# Shaping a minibinder against a DUF3805 protein

The binder covers a surface of helices, strands and loops on a DUF3805 domain-containing protein from Flaviflexus, where nonpolar patches lie among acidic side chains. All structures and binding outcomes here come from computation, not measurement.

Target sequence: MKRERTLWQGTLGNGHSLVVTKSFGWILDGDTKVKEWAWVNYASGTWEGEEGLFTAQAIADDVEDLHLQFPTESDLSIGLVLSDRIESSIVYQETAAVGEAGWVRVFVRRNPDGTMFTQSLGFNVDAVDRAELERIVLELETSVREAVGMPIG

Starting binder, 93 residues: DFDFLLDDDDELVLLASVVDKDGNYVYLFVTKKEVNGRLIFRLGILVIDPKGKRFRLRSKFFRADGDDDVRFVRDDDGEWYLQIDEDNYIRIR

Co-folded model of the target and the binder:
């Protein structure tokens, strides 16, 4: 994996270092990398400045949500940098309402090598007929691919 | 400062700010980028609480042929919209 320029670096509440690049974040304990993630795996982030807590929802079920604990009363700008990495990785997105109060969203994201791919995320979709859900996701995927000039299926 | 909210390929089209009824600072920005010869626009909505301790950042995306008609407008009821072309609008809560 090619090394990207460090965009931001800081210290977590436990003294570990956090390094942020365009495509990745990682945590160092001294010289040892203890955690690494790609921003394209997350849908949204929130910042609680009094607690110093940044959290982000993972898109895939096999990826853990991101929890980054900074010192309490940490500056708002830390949360903004982190949220910007997640938001900057999104090329385009569309959302459709499903069922009574659910939604499905399809993102177009960009890999570090510049290639584009789609991801889907559902909220409150358990009660929706599975065949209908799959149809809606396919329609959204087709729509976002057409919008950004990606090949269809 | 909003420079950190822009990717290398993004161009800032609009920037505005308001204070909502709850005292939140609401920053609105529109950027454009080109993807495979298509213009892709992003409306960013950054809401910061009155104490400056918390925020939420949301994005809405849209297609348009250019930015000539992209502007913030307010209707008679005081609701904010982003006009995206001659006939089409996006509501800003």

Each design alters the running best, initially the starting binder. Replacements carry forward only where stated.

## 1. Asp7Phe/Asn36Trp

In the binder's loops, Asp7 grazes target Lys22 and Ser88, while Asn36 hydrogen-bonds to the target backbone at Val148 and Gly149. What does Asp7Phe/Asn36Trp do to target engagement?

Result: Weaker engagement is predicted. Phe7 meets target Val81 and Trp36 meets Met116, Gly149 and Met150, but this packing apparently cannot repay the lost hydrogen bonds.

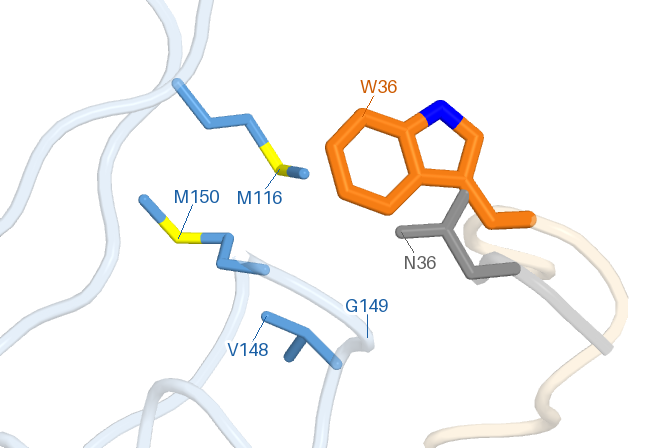
Asn36Trp (old side chain gray, new orange) beside target Met116, Val148, Gly149 and Met150 (blue). The close-ups each come from a single predicted structure, whose polar contacts are dashed; only those that persist from model to model count as bonds in the text.

## 2. Phe4Met/Asp7Ser

Loop residue Phe4 rests on target Leu80; Asp7 makes only glancing contact. With Phe4Met/Asp7Ser, would binding remain the same?

Result: Yes, roughly, as modelled. Met4 keeps target Leu80 and adds Val81, while Ser7 skims Ser88, suggesting tolerant positions.

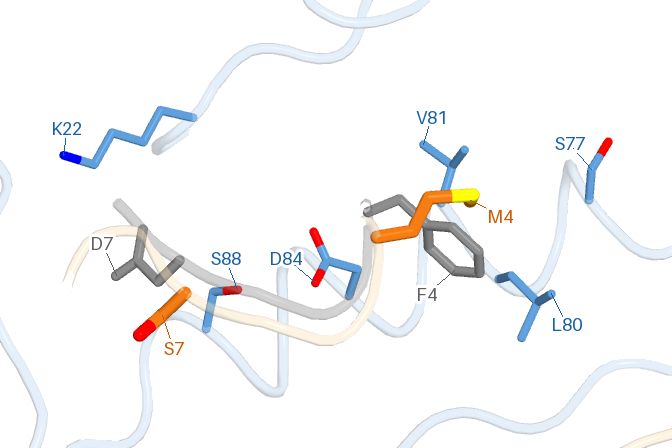
Phe4Met/Asp7Ser beside target Leu80, Val81 and Ser88.

## 3. Lys33Gly/Arg63Trp

Lys33, on strand 2, hydrogen-bonds to the target backbone at Ile90 and Val91; Arg63, on strand 4, does so at Ala147. Should Lys33Gly/Arg63Trp keep, gain or lose binding?

Result: It is expected to lose binding. Gly33 has no steady partner, and Trp63 lies against target Tyr92, Ala147 and Val148. Both positions lose their hydrogen bonds, as does binder Asn36, a likely cost.

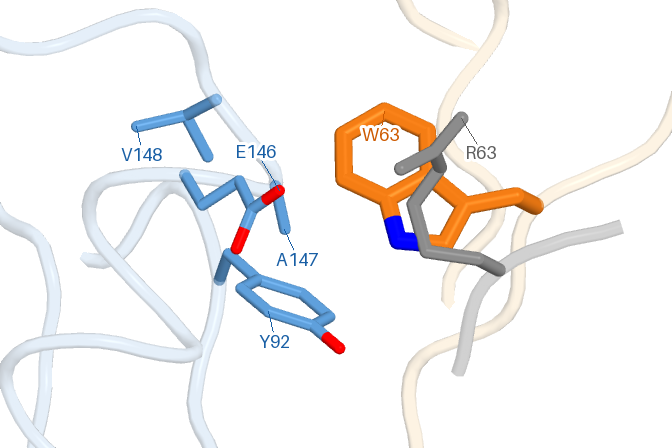
Arg63Trp beside target Tyr92, Ala147 and Val148.

## 4. Val35Lys/Phe55Val

Val35, on strand 2, touches target Val91, Met116 and Val148. Phe55, on strand 4, covers target Trp47, Leu76, Gly79, Leu80 and Ser83. How does Val35Lys/Phe55Val affect the favorability of binding?

Result: Computed favorability falls sharply. Lys35 approaches target Arg110, probably repelling it. Val55 gains a backbone hydrogen bond to target Trp47 but no longer reaches Gly79 or Ser83.

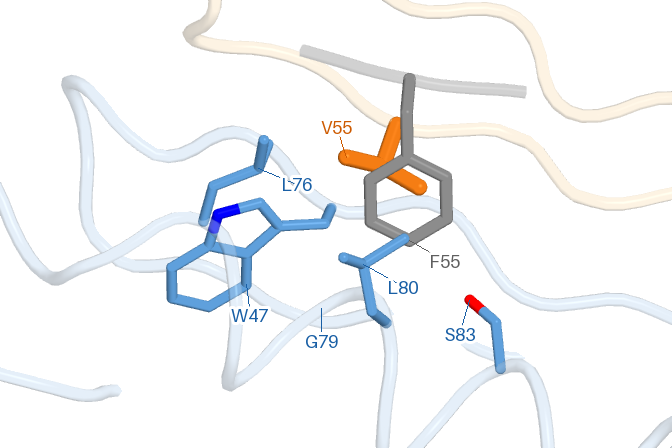
Phe55Val beside target Trp47, Leu76 and Leu80.

## 5. Lys33Asp/Val35Trp

Binder Lys33 and Val35 both lean on target Val91. What follows for engagement after Lys33Asp/Val35Trp?

Result: Predicted engagement weakens. Asp33 loses the hydrogen bonds, plausibly because a short carboxylate cannot donate them. Trp35 contacts target Val91, Arg110 and Met116 but leaves Val148.

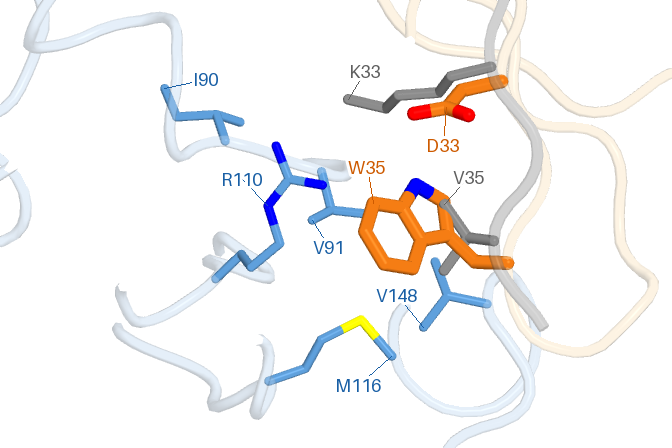
Lys33Asp/Val35Trp beside target Val91, Arg110 and Met116.

## 6. Arg54His/Phe61Met

On strand 4, Arg54 touches target Glu48, and Phe61 spans target Ile90 through Gln93. Would Arg54His/Phe61Met leave binding unchanged?

Result: Yes, predicted binding is similar. His54 hydrogen-bonds to target Glu48. Met61 retains target Val91, Tyr92 and Gln93, so its flexible chain may approximate the ring.

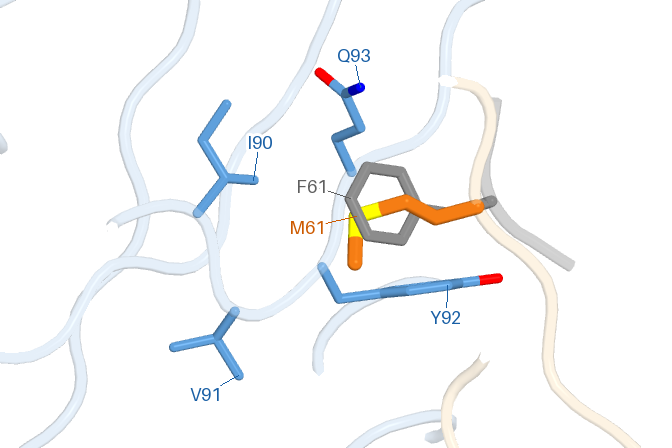
Phe61Met beside target Ile90 through Gln93.

## 7. Ile48Lys/Ser59Arg

Ile48, on strand 3, contacts target Leu76. Ser59, on strand 4, hydrogen-bonds to target Glu87 and Gln93. Is Ile48Lys/Ser59Arg likely to keep, gain or lose binding?

Result: A loss is predicted. Arg59 forms salt bridges with target Asp84 and Glu87, but Lys48 leaves Leu76. The lost packing and serine bonds may outweigh the added attraction.

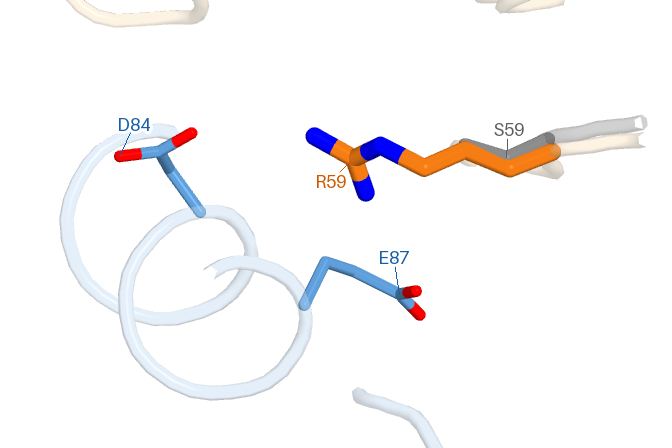
Ser59Arg beside target Asp84 and Glu87.

## 8. Phe4Leu/Arg54Tyr

Phe4 sits against target Leu80, and Arg54 against target Glu48. How does binding favorability respond to Phe4Leu/Arg54Tyr?

Result: It is computed to stay about level. Leu4 shifts to target Val81 and Tyr54 hydrogen-bonds to target Glu50, apparently an even exchange.

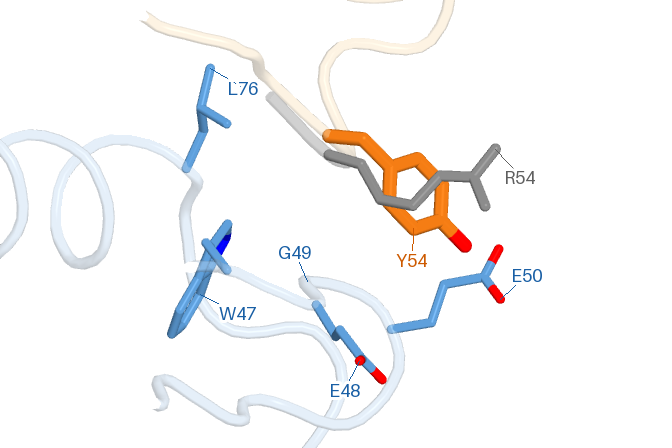
Arg54Tyr beside target Glu48 and Glu50.

## 9. Arg38Lys/Phe61Ile

Arg38, on strand 3, hydrogen-bonds to the target backbone at Glu146; Phe61 covers target Ile90 through Gln93. What does Arg38Lys/Phe61Ile mean for engagement?

Result: Much weaker engagement is predicted. Lys38 keeps the charge but loses the bond, and Ile61 reaches only target Tyr92. Side-chain shape seems to matter beyond charge or greasiness.

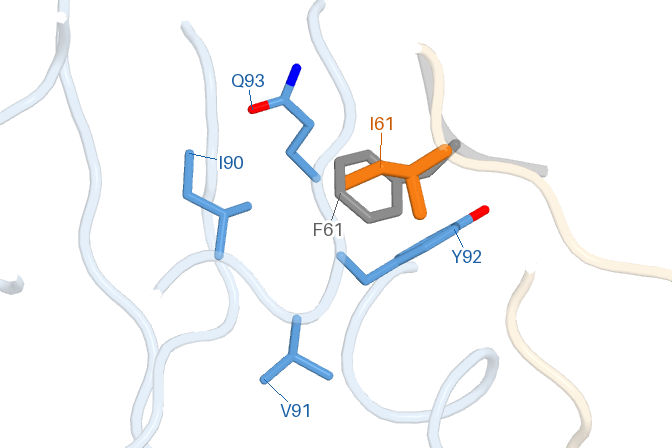
Phe61Ile beside target Ile90 through Gln93.

## 10. Phe4Gln/Phe55Leu

Phe4 touches target Leu80, part of the patch around Trp47 that binder Phe55 covers. With Phe4Gln/Phe55Leu, would binding stay the same?

Result: No, predicted binding increases, and both replacements enter the running best. Gln4 makes only light contact. Leu55 forms a backbone hydrogen bond with target Trp47, as valine did, but also keeps Gly79. Leucine may allow strand pairing while filling the patch better, though neither replacement is tested alone.

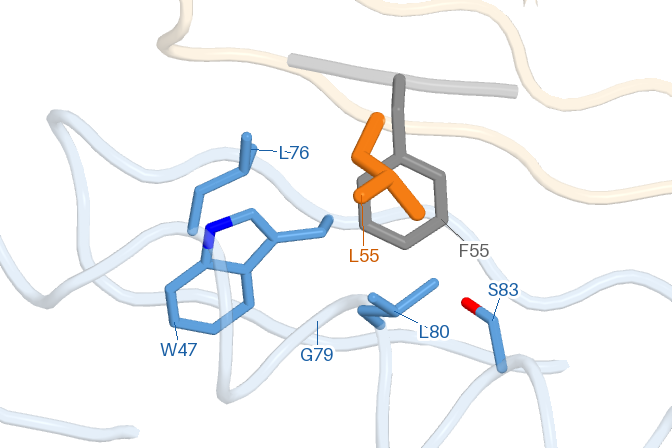
Phe55Leu beside target Trp47, Gly79 and Leu80.

## 11. Leu57Gln/Phe61Leu

Leu57, on strand 4, lies along the target helix at Ser83, Asp84 and Glu87; Phe61 spans target Ile90 through Gln93. Should Leu57Gln/Phe61Leu keep, gain or lose binding?

Result: A large loss is expected. The complex cannot be modelled reliably, so contacts offer no explanation.

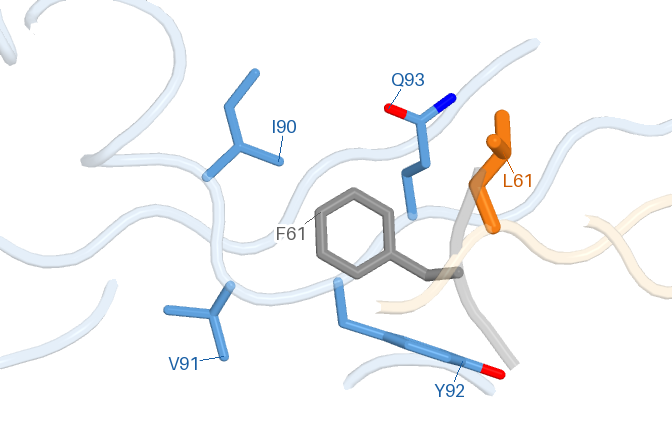
Phe61Leu beside target Ile90 through Gln93.

## 12. Phe2Tyr/Arg56Thr

Loop residue Phe2 has no lasting contact, while Arg56, on strand 4, brushes target Ser44 through Thr46. How does Phe2Tyr/Arg56Thr affect binding favorability?

Result: Computed favorability rises, and both replacements join the running best. Tyr2 nestles against target Leu7, Trp8 and Val81 and hydrogen-bonds to Asp84 and Arg85, so its hydroxyl may anchor the loop. Thr56 meets target Thr46, and binder Arg58 bonds to the target backbone at Gly45. Either replacement could contribute.

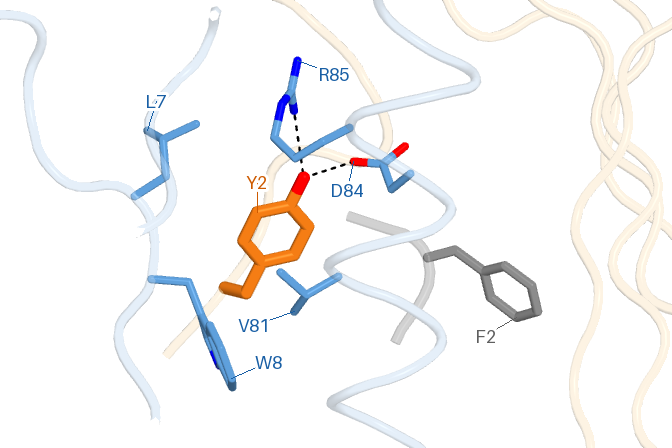
Phe2Tyr, with the old binder overlaid on the new pose, beside target Leu7, Trp8, Asp84 and Arg85.

## 13. Asp7Arg/Arg38His

Asp7 skims target Arg85 and Ser88; Arg38 bonds to the target backbone at Glu146. What does Asp7Arg/Arg38His do to engagement?

Result: Modelled engagement weakens. Arg7 pairs with target Asp84 but nears positive Arg85. His38 loses the backbone bond, and binder Tyr2 loses packing. Each may contribute.

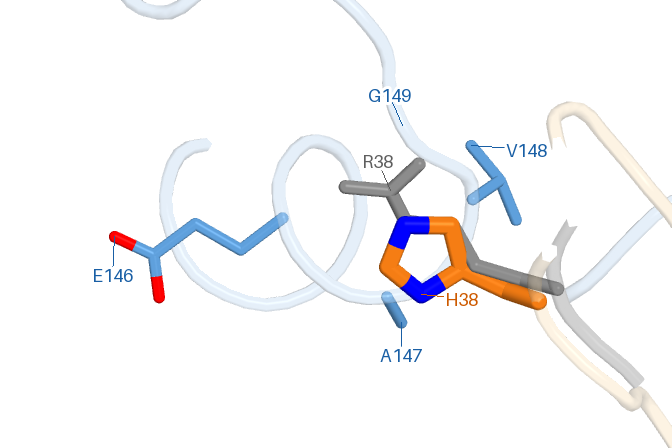
Arg38His beside target Glu146 through Gly149.

## 14. Lys33Arg/Leu57Lys

Lys33 bonds to the target backbone at Val91; Leu57 rests on target Ser83, Asp84 and Glu87. Would binding hold steady with Lys33Arg/Leu57Lys?

Result: No, it is predicted to drop steeply. Lys57 forms a salt bridge with target Asp84, but Arg33 loses its bond and approaches target Arg110. Repulsion and reduced packing by binder Tyr2 are plausible causes.

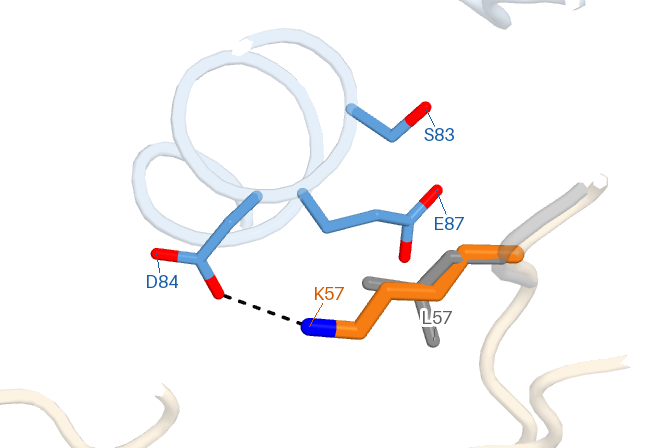
Leu57Lys beside target Ser83, Asp84 and Glu87.

## 15. Phe62Tyr/Val70His

Phe62, on strand 4, grazes target Tyr92; loop residue Val70 has no steady partner. Is Phe62Tyr/Val70His likely to keep, gain or lose binding?

Result: It is expected to keep about the same binding, perhaps because both positions remain peripheral. Binder Tyr2 loses its hydrogen bonds without evident cost, cautioning against crediting them alone for the earlier gain.

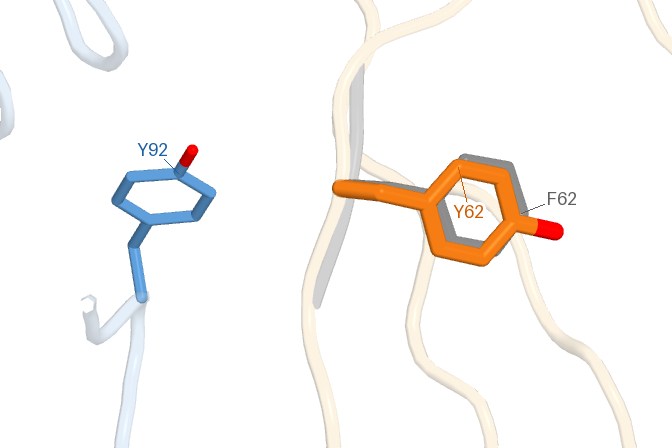
Phe62Tyr beside target Tyr92.

## 16. Ser59Leu/Phe61Ile

Ser59 hydrogen-bonds to target Glu87 and Gln93; Phe61 covers target Ile90 through Gln93. How does Ser59Leu/Phe61Ile change binding favorability?

Result: Predicted favorability falls greatly. Leu59 touches target Glu87 without bonding, Ile61 keeps only target Ile90 and Tyr92, and binder Tyr2 loses packing. These losses probably compound.

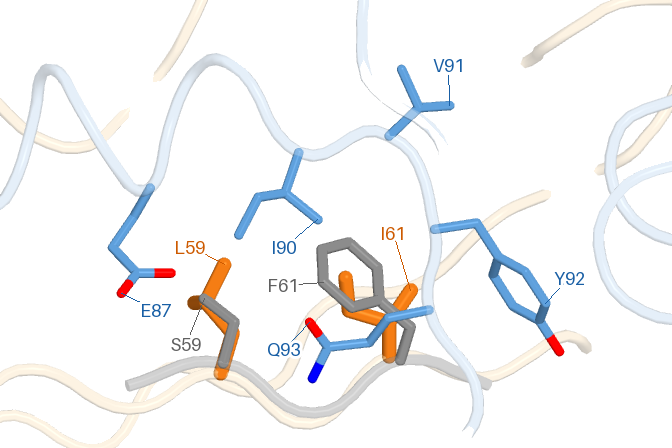
Ser59Leu/Phe61Ile beside target Glu87 and Ile90 through Gln93.

## What the predictions favor

The overall best is design 12, carrying Phe2Tyr/Phe4Gln/Phe55Leu/Arg56Thr. Its interface is confidently modelled, and its predicted binding is far better than the starting binder's.

Final sequence: DYDQLLDDDDELVLLASVVDKDGNYVYLFVTKKEVNGRLIFRLGILVIDPKGKRLTLRSKFFRADGDDDVRFVRDDDGEWYLQIDEDNYIRIR

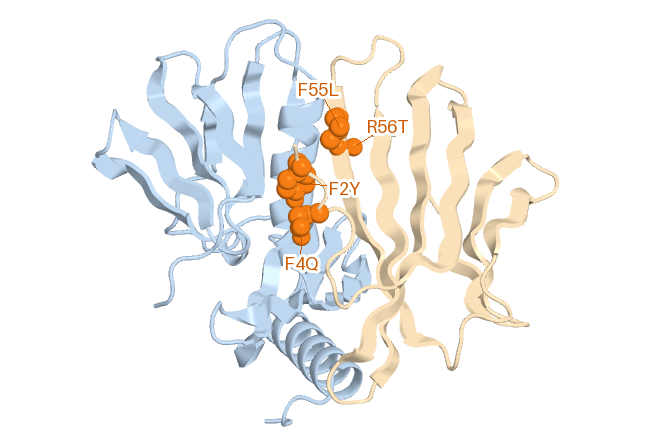
The final complex, with the target pale blue, the binder pale orange and changed side chains as orange spheres.

The predictions favor an interface built along binder strand 4: leucine at 55 for the patch around target Trp47, leucine at 57 against the helix, a small hydrogen-bonding serine at 59, and phenylalanine at 61, where methionine appears tolerated. Tyrosine at 2 and threonine at 56 together extend the contact surface.

They also favor keeping binder Lys33, Asn36, Arg38 and Arg63 as hydrogen-bond partners for the target backbone, with nonpolar Val35 and Ile48 providing packing. Binder positions 4, 54, 62 and 70 appear more permissive.

Because replacements come in pairs, these individual preferences are inferences. The predictions argue against new positive charge near target Arg110 or Arg85, isoleucine or leucine at binder position 61, and trading established hydrogen bonds for bulk or salt bridges.